The target is the bacterial large ribosomal RNA subunit accumulation protein YceD: MSQPRLIDGLQFARGAETLKGSLDLSRLPRLAEMRCVIQCLSYELRGRTDVQGRCWLQVSGDGALTLECQRCLKPVTFPLAFRAELLLAESEREIEAADDEFDRVLASKAMHVDRLVEDEVILALPMVPRHEQCSDGQGGTKAGKPSPFAELAKLKRIQ

The starting minibinder: PSIRETFIEAFRFVRRGYFRPGIAVIEGLTKEPEFLGRQFSPRQREAAKEFLEHPDPDVRKAFKELLETVERNQ

Predicted structure:
């Protein structure tokens, strides 16, 4: 039986704390519902403050995902890598009143680390996972349009 | 719920094959263009662009309208 990993968000940020860990599918229920398999997800959560005194959580991670190819319906494995900067808000009203592009989450004394990481993995999932070339050719179309995930994985600076 | 949480919900619906509920969530976001333009992060925009190649034409349409709305309200 695993215990939830909790942080006091504002205290974590003000203390410039760092938490590293790993997660598997048993700790990621929302991903389990999406028929994906996760291979060795490693993550880092880093707290910081900026020059204006705002509190931030940096969430990063890497691993591998196995999903069902939407073309041939056989397994396809993708590298998973993400890095996000989350601005900690002290109230829901602060989030609703925001007028910038910062990605906000509500701070609490008991923020669930697994859920924060799971959110970022969900946002990083390819929506239409496909092989670049399916092994049996049953994908139908010529590979003139690679999957968005495969195209993203080929970008030099995003990985 | 926030824009971030709502977008994650839509992502989960469509990924699980529940296209109609996922589209409904996206259409709800598109009806609030001022909030969308303020709070739809670059990371969320990149994730949304992957749906432009989704096999279902109604999913493609909903996400295209979302992204166009974001661009108009930046």
């Amino acid at each position: 039986m695993s215990q939830p990993r909790l942080i006091d968000g504002l205290q974590f940020a003000r203390g410039a704390e760092t938490l590293k860990g790993s997660l598997d599918l048993s700790r990621l229920p929302r991903l389990a519902e999406m028929r994906c398999v996760i291979q060795c997800l490693s993550y880092e959560l880093r707290g910081r403050t900026d020059v204006q005194g705002r509190c931030w959580l940096q969430v990063s991670g890497d691993g591998a995902l196995t999903l069902e190819c939407q073309r041939c319906l056989k397994p396809v494995t993708f590298p998973l890598a993400f890095r996000a900067e989350l601005l900690l808000a002290e109230s829901e009203r602060e989030i609703e009143a925001a007028d910038d592009e910062f990605d906000r989450v509500l701070a609490s004394k008991a923020m669930h680390v697994d859920r924060l990481v799971e959110d970022e993995v969900i946002l990083a999932l390819p929506m239409v996972p496909r092989h670049e070339q399916c092994s049996d050719g049953q994908g139908g179309t010529k590979a003139g349009k690679p999957s968005p995930f495969a195209e993203l994985a080929k970008l030099k600076r995003i990985q | 719920p926030s824009i971030r949480e709502t977008f994650i919900e839509a992502f989960r619906f469509v990924r699980r094959g529940y296209f109609r509920p996922g589209i409904a969530v996206i259409e709800g976001l598109t009806k609030e263009p001022e909030f969308l333009g303020r709070q739809f992060s670059p990371r969320q925009r990149e994730a949304a662009k992957e749906f432009l190649e989704h096999p279902d034409p109604d999913v493609r349409k909903a996400f295209k309208e979302l992204l166009e709305t974001v661009e108009r309200n930046q």

All structures and binding outcomes here are computed predictions, not measurements.

## Trial 1

Binder R4 forms salt bridges with target D103, D119 and E120, while binder R38 touches target D99. Consider R4→M/R38→K. Does it raise, lower or preserve binding?

Result: Lowers predicted binding, so the start remains the incumbent, the best design so far. No reliable pose emerges, but uncharged methionine probably suits that acidic cluster poorly.

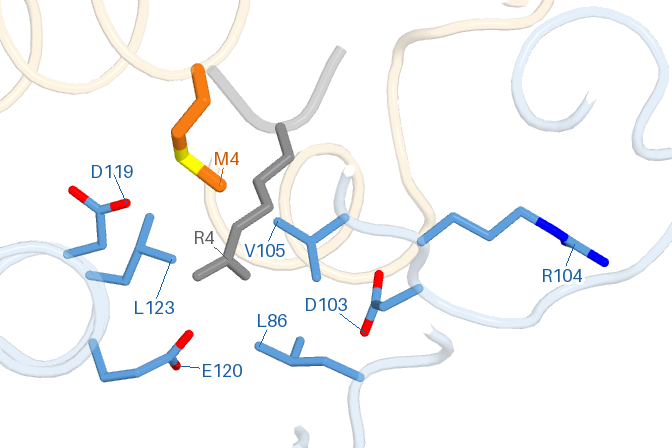
R4→M near target D103, D119 and E120, with the old side chain gray, the new one orange and target residues blue. Here and below, any dashes link polar atoms that lie close in one sampled model; the text counts only contacts that most of the models share.

## Trial 2

Binder I8 rests against target D119, I122 and L123; binder F35 grazes target E96. How would binding shift with I8→T/F35→D?

Result: It is predicted to weaken sharply, leaving the pose uncertain. Threonine may shrink a hydrophobic contact, and aspartate may repel E96.

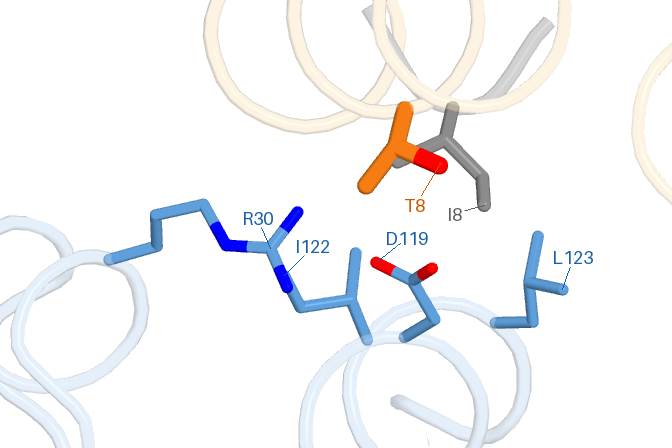
I8→T near target D119, I122 and L123.

## Trial 3

Binder Q39 hydrogen-bonds to the backbone of target I95, and binder I8 meets target I122 and L123. Could I8→L/Q39→D give a tighter hold?

Result: No, the modelled hold is much looser. Without a dependable pose, one guess is that aspartate fares badly beside this acidic stretch of the target.

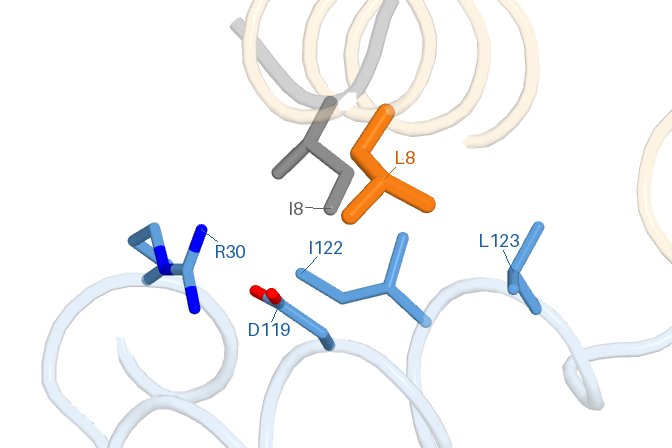
I8→L near target D119, I122 and L123.

## Trial 4

Binder R16 pairs with target E33 and touches M34, while binder Q39 bonds to target I95. Would R16→K/Q39→F make the binder better?

Result: Probably not; it looks worse in the prediction. The pose is unresolved, though phenylalanine cannot supply glutamine's side-chain hydrogen bond.

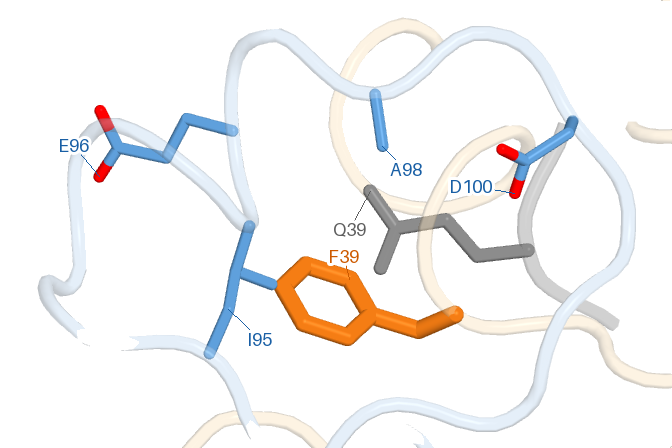
Q39→F near target I95, E96 and A98.

## Trial 5

Binder E50 only brushes the target, around P126 and M127, and binder E53 lies against target P148. What does E50→K/E53→D do to affinity?

Result: Raises predicted affinity greatly, making this the incumbent. K50 hydrogen-bonds to the backbone of target L123, A124 and L125, while D53 just grazes target V128. Lysine can donate to backbone carbonyls where glutamate cannot, a plausible explanation, although neither swap is tested alone.

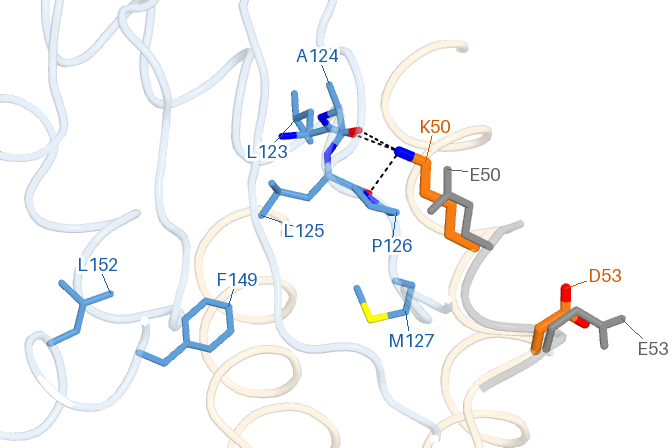
E50→K/E53→D with target L123, A124 and L125.

## Trial 6

Binder R4 still bridges to target D103, D119 and E120, and binder F51 leans on target M127. Is the R4→F/F51→W variant a weaker or stronger partner?

Result: Far weaker, by prediction, with no trustworthy pose. Phenylalanine cannot make those salt bridges, and tryptophan may crowd M127.

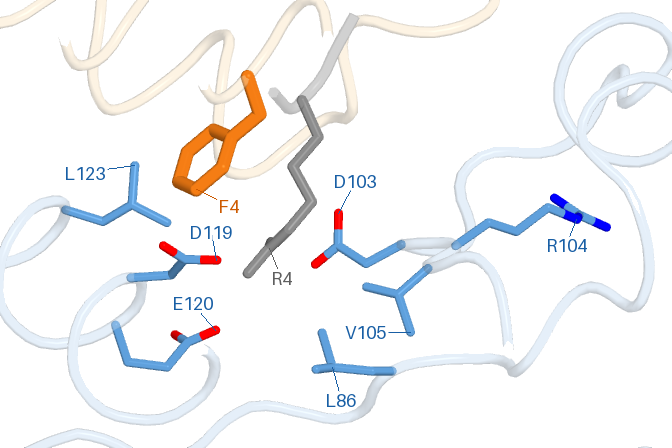
R4→F near target D103, D119 and E120.

## Trial 7

Binder S2 has no lasting target contact; binder R38 touches target D99 and bonds to the backbone of E96 and A98. Consider S2→V/R38→W. Does it raise, lower or preserve binding?

Result: Roughly preserves predicted binding, and the incumbent stays. Neither new residue holds the target, and the pose shifts. Binder P1 gains target E92 and I95, perhaps offsetting contacts lost at target L123 and L125.

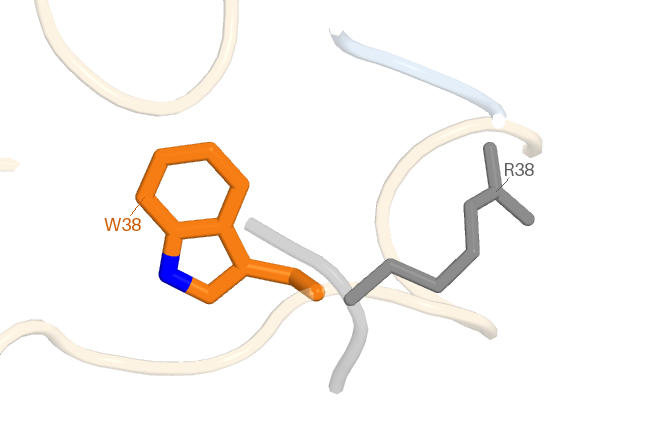
R38→W, with the old binder laid onto the new pose.

## Trial 8

Binder A47 scarcely reaches target L123, and binder F51 rests on target M127. How would binding shift with A47→V/F51→I?

Result: Little shift is predicted, and neither swap is kept. V47 meets L123, and both I51 and binder V14 touch M127. Binder K50, however, loses its bonds to target L123 and L125, possibly cancelling the added packing.

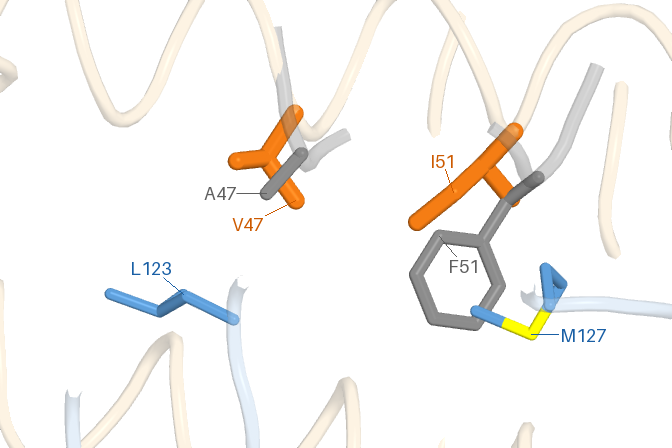
A47→V/F51→I beside target L123 and M127.

## Trial 9

Binder G37, in the third helix, makes no persistent target contact. Could G37→R give a tighter hold?

Result: No, a looser hold is predicted. Arginine finds no steady partner either, so the contacts do not explain the loss.

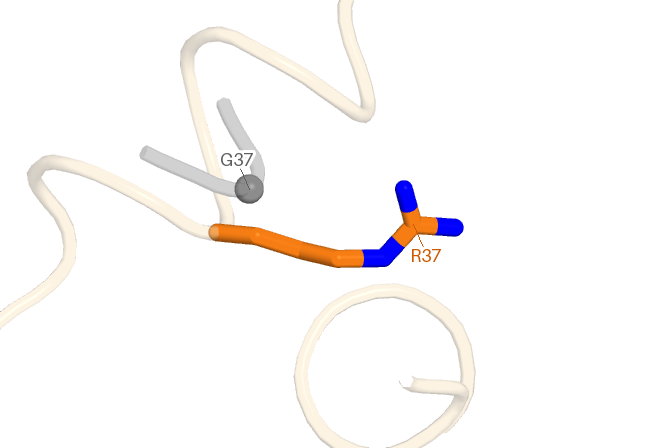
G37→R, with no target residue close enough to draw.

## Trial 10

Binder Q39 bonds to the backbone of target I95 and E96, and binder R43 pairs with target E120. Would Q39→S/R43→E make the binder better?

Result: Probably not; the prediction looks far worse and gives no clear pose. Glutamate likely repels E120, and serine may be too short to reach the backbone.

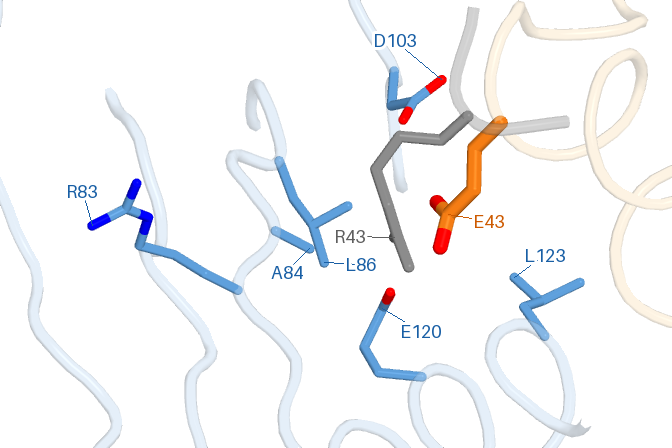
R43→E near target R83, D103 and E120.

## Trial 11

Binder F11 sits against target I122, L125 and M127. What does F11→L do to affinity?

Result: Raises computed affinity greatly, and L11 joins the incumbent. Leucine keeps only I122, and binder R4 loses its bridge to target D119. But binder R15 now touches target L125 and hydrogen-bonds to the backbone of L125 and P126. The smaller side chain seems to make room for its neighbour.

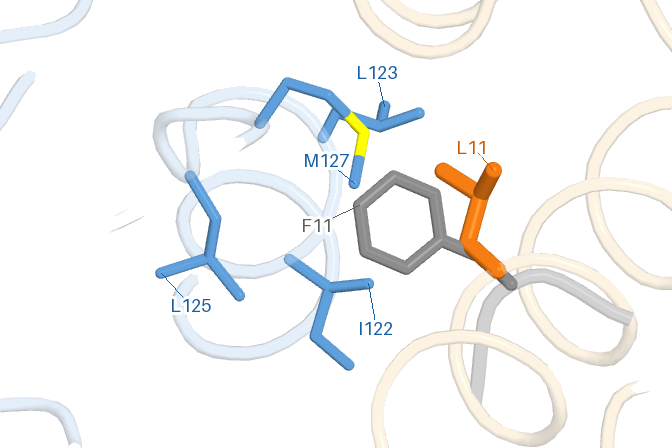
F11→L near target I122, L125 and M127.

## Trial 12

Besides making those backbone bonds, binder R15 lies against target M34 and L125. Is the R15→V variant a weaker or stronger partner?

Result: Weaker, the prediction suggests. V15 touches target M34, L125 and P129, and its backbone bonds to target Q70. These contacts apparently cannot replace arginine's hydrogen bonds to the loop.

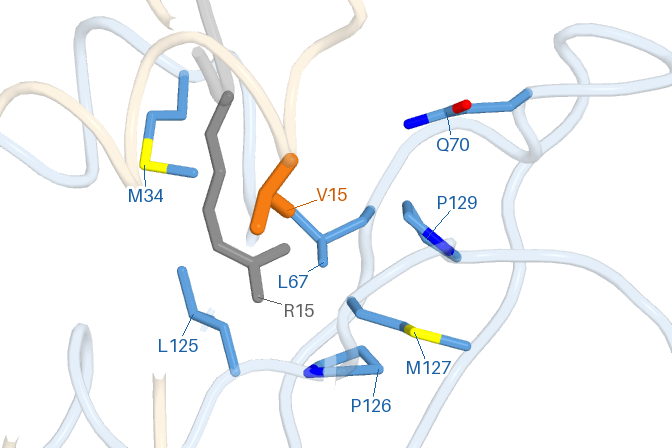
R15→V near target M34, Q70, L125 and P126.

## Trial 13

Binder R12 pairs with target E33 and touches R30 and I122, while binder F35 rests on target E96. Consider R12→E/F35→K. Does it raise, lower or preserve binding?

Result: Raises predicted binding, and both swaps enter the incumbent. E12 forms a salt bridge with target R30, replacing a like-charge encounter, and touches M34 and I122. K35 bridges to E96. Better charge matching at either site could be responsible.

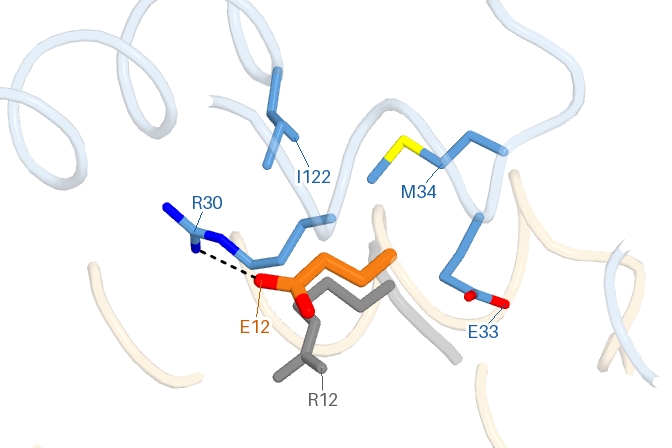
R12→E near target R30, E33, M34 and I122.

## Trial 14

Binder R4 now bridges to target D103 and E120 and touches V105. How would binding shift with R4→F alone?

Result: It is predicted to weaken greatly. F4 lies against target D119 and L123, but the salt bridges vanish and binder I8 loses target I122. This lone swap suggests that hydrophobic bulk cannot substitute for positive charge here.

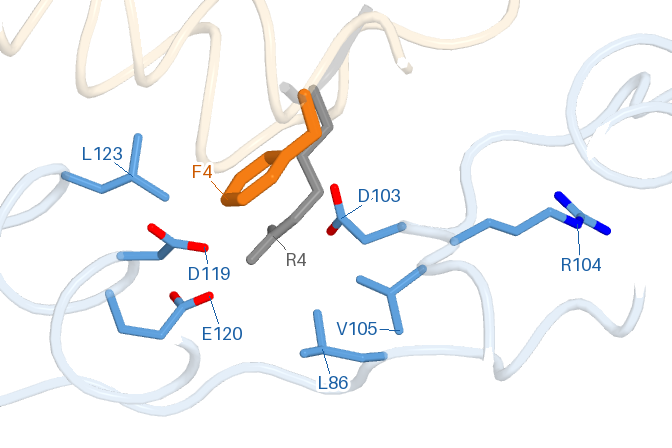
R4→F near target D103, D119, E120 and L123.

## Trial 15

Binder A47 now sits against target L123, while binder D56 has no regular target partner. Could A47→V/D56→R give a tighter hold?

Result: No, the computed hold is looser. V47 keeps L123 and R56 gains nothing, but binder K50 loses its bonds to target L123 and A124. Both V47 variants disturb K50, hinting that valine gets in its way.

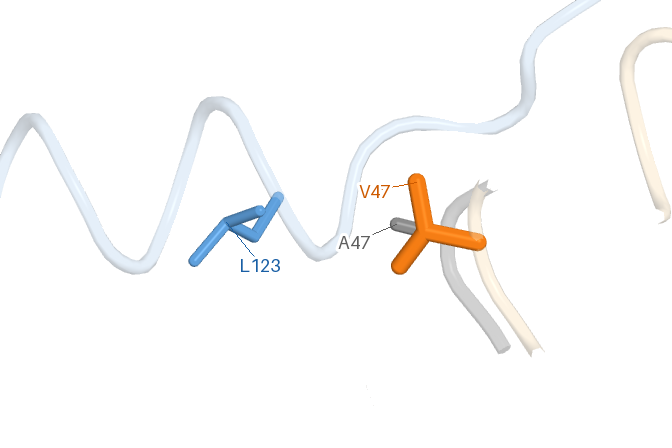
A47→V beside target L123.

## Trial 16

Binder Y18 skims target R157, and binder R45 pairs with target E101. Would Y18→Q/R45→Y make the binder better?

Result: Probably not; predicted binding looks unchanged, and the incumbent stands. Neither replacement engages the target, while binder R38 gains a backbone bond to target D100. The E101 bridge seems dispensable or compensated.

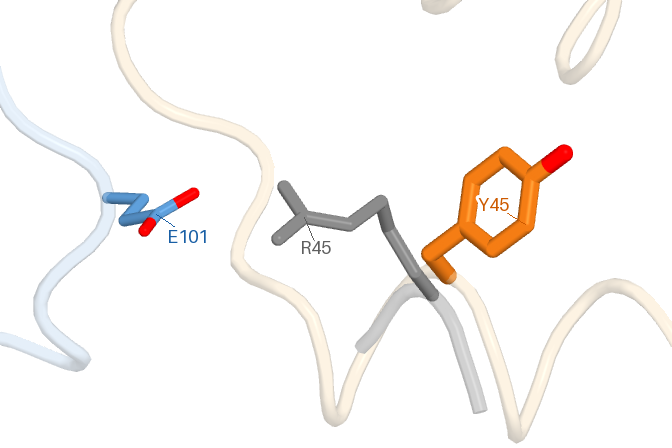
R45→Y near target E101.

## Trial 17

Binder I8 contacts target D119, I122 and L123, and binder R38 now forms a salt bridge with target D99. What does I8→L/R38→K do to affinity?

Result: Leaves predicted affinity about the same, so neither swap is kept. L8 keeps the same partners, and K38 touches D99 without the bridge. This tolerance casts suspicion on R4→M in trial 1 and Q39→D in trial 3, though the incumbent has since changed.

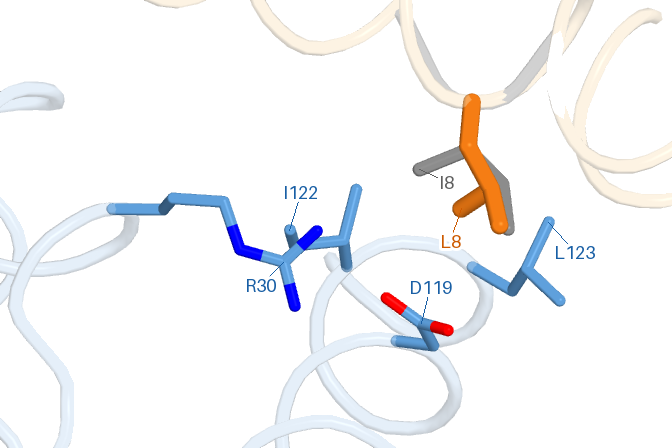
I8→L near target D119, I122 and L123.

## Trial 18

Binder R16 and R38 form salt bridges with target E33 and D99, respectively. Is the R16→Y/R38→N variant a weaker or stronger partner?

Result: Weaker, as modelled. Y16 touches target E33 and M34; N38 touches target D99 and bonds backbone to backbone with D100 and E101. Both bridges disappear, and binder I8 loses target I122. Since position 38 tolerates other swaps, losing R16 may matter more.

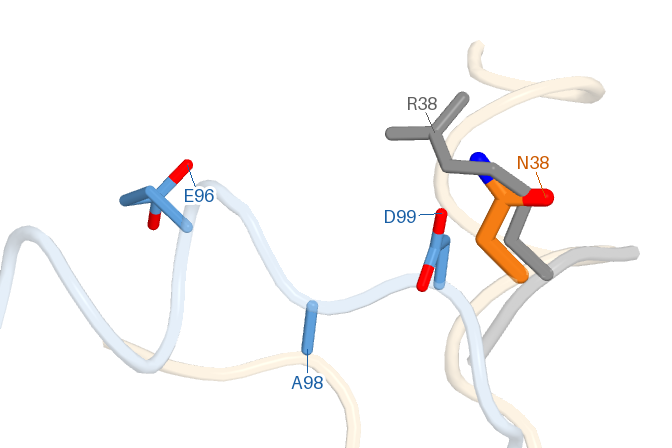
R38→N near target E96, A98 and D99.

## What the target wants

The best design overall comes from trial 13, carries F11→L/R12→E/F35→K/E50→K/E53→D, and is predicted to bind far better than the start: PSIRETFIEALEFVRRGYFRPGIAVIEGLTKEPEKLGRQFSPRQREAAKKFLDHPDPDVRKAFKELLETVERNQ

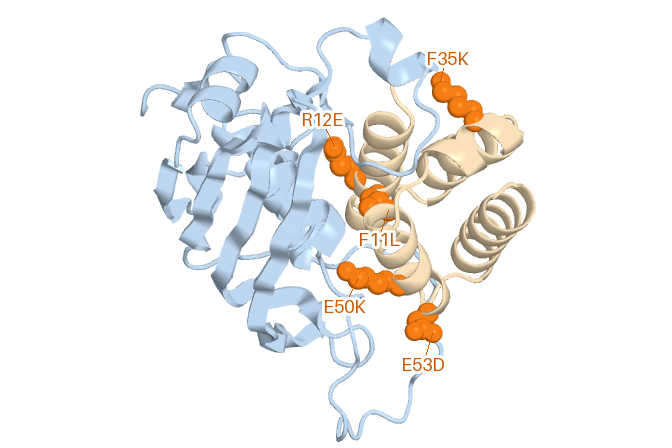
The final complex, with the target pale blue, the binder pale orange and side chains that differ from the start as orange spheres.

The predictions favor positive side chains facing the target's acids: most clearly binder R4 at target D103 and E120, and probably binder R43, R16 and K35 at target E120, E33 and E96, respectively. Opposite target R30, a negative residue at binder position 12 appears preferable.

They also favor hydrogen-bond donors that reach the target backbone: binder R15 and K50 along target L123 to P126, and binder Q39 near target I95. Around target I122 and L123, they prefer moderate hydrophobic side chains, with isoleucine or leucine at binder position 8, leucine at 11 and alanine sufficient at 47. Binder position 51 accepts phenylalanine or isoleucine against target M127, and binder positions 38 and 45 look adaptable.

The predictions argue against hydrophobic replacements at binder positions 4 and 15, phenylalanine at 11 and arginine at 37. Paired swaps also warn, less conclusively, against acids at 35, 39 and 43.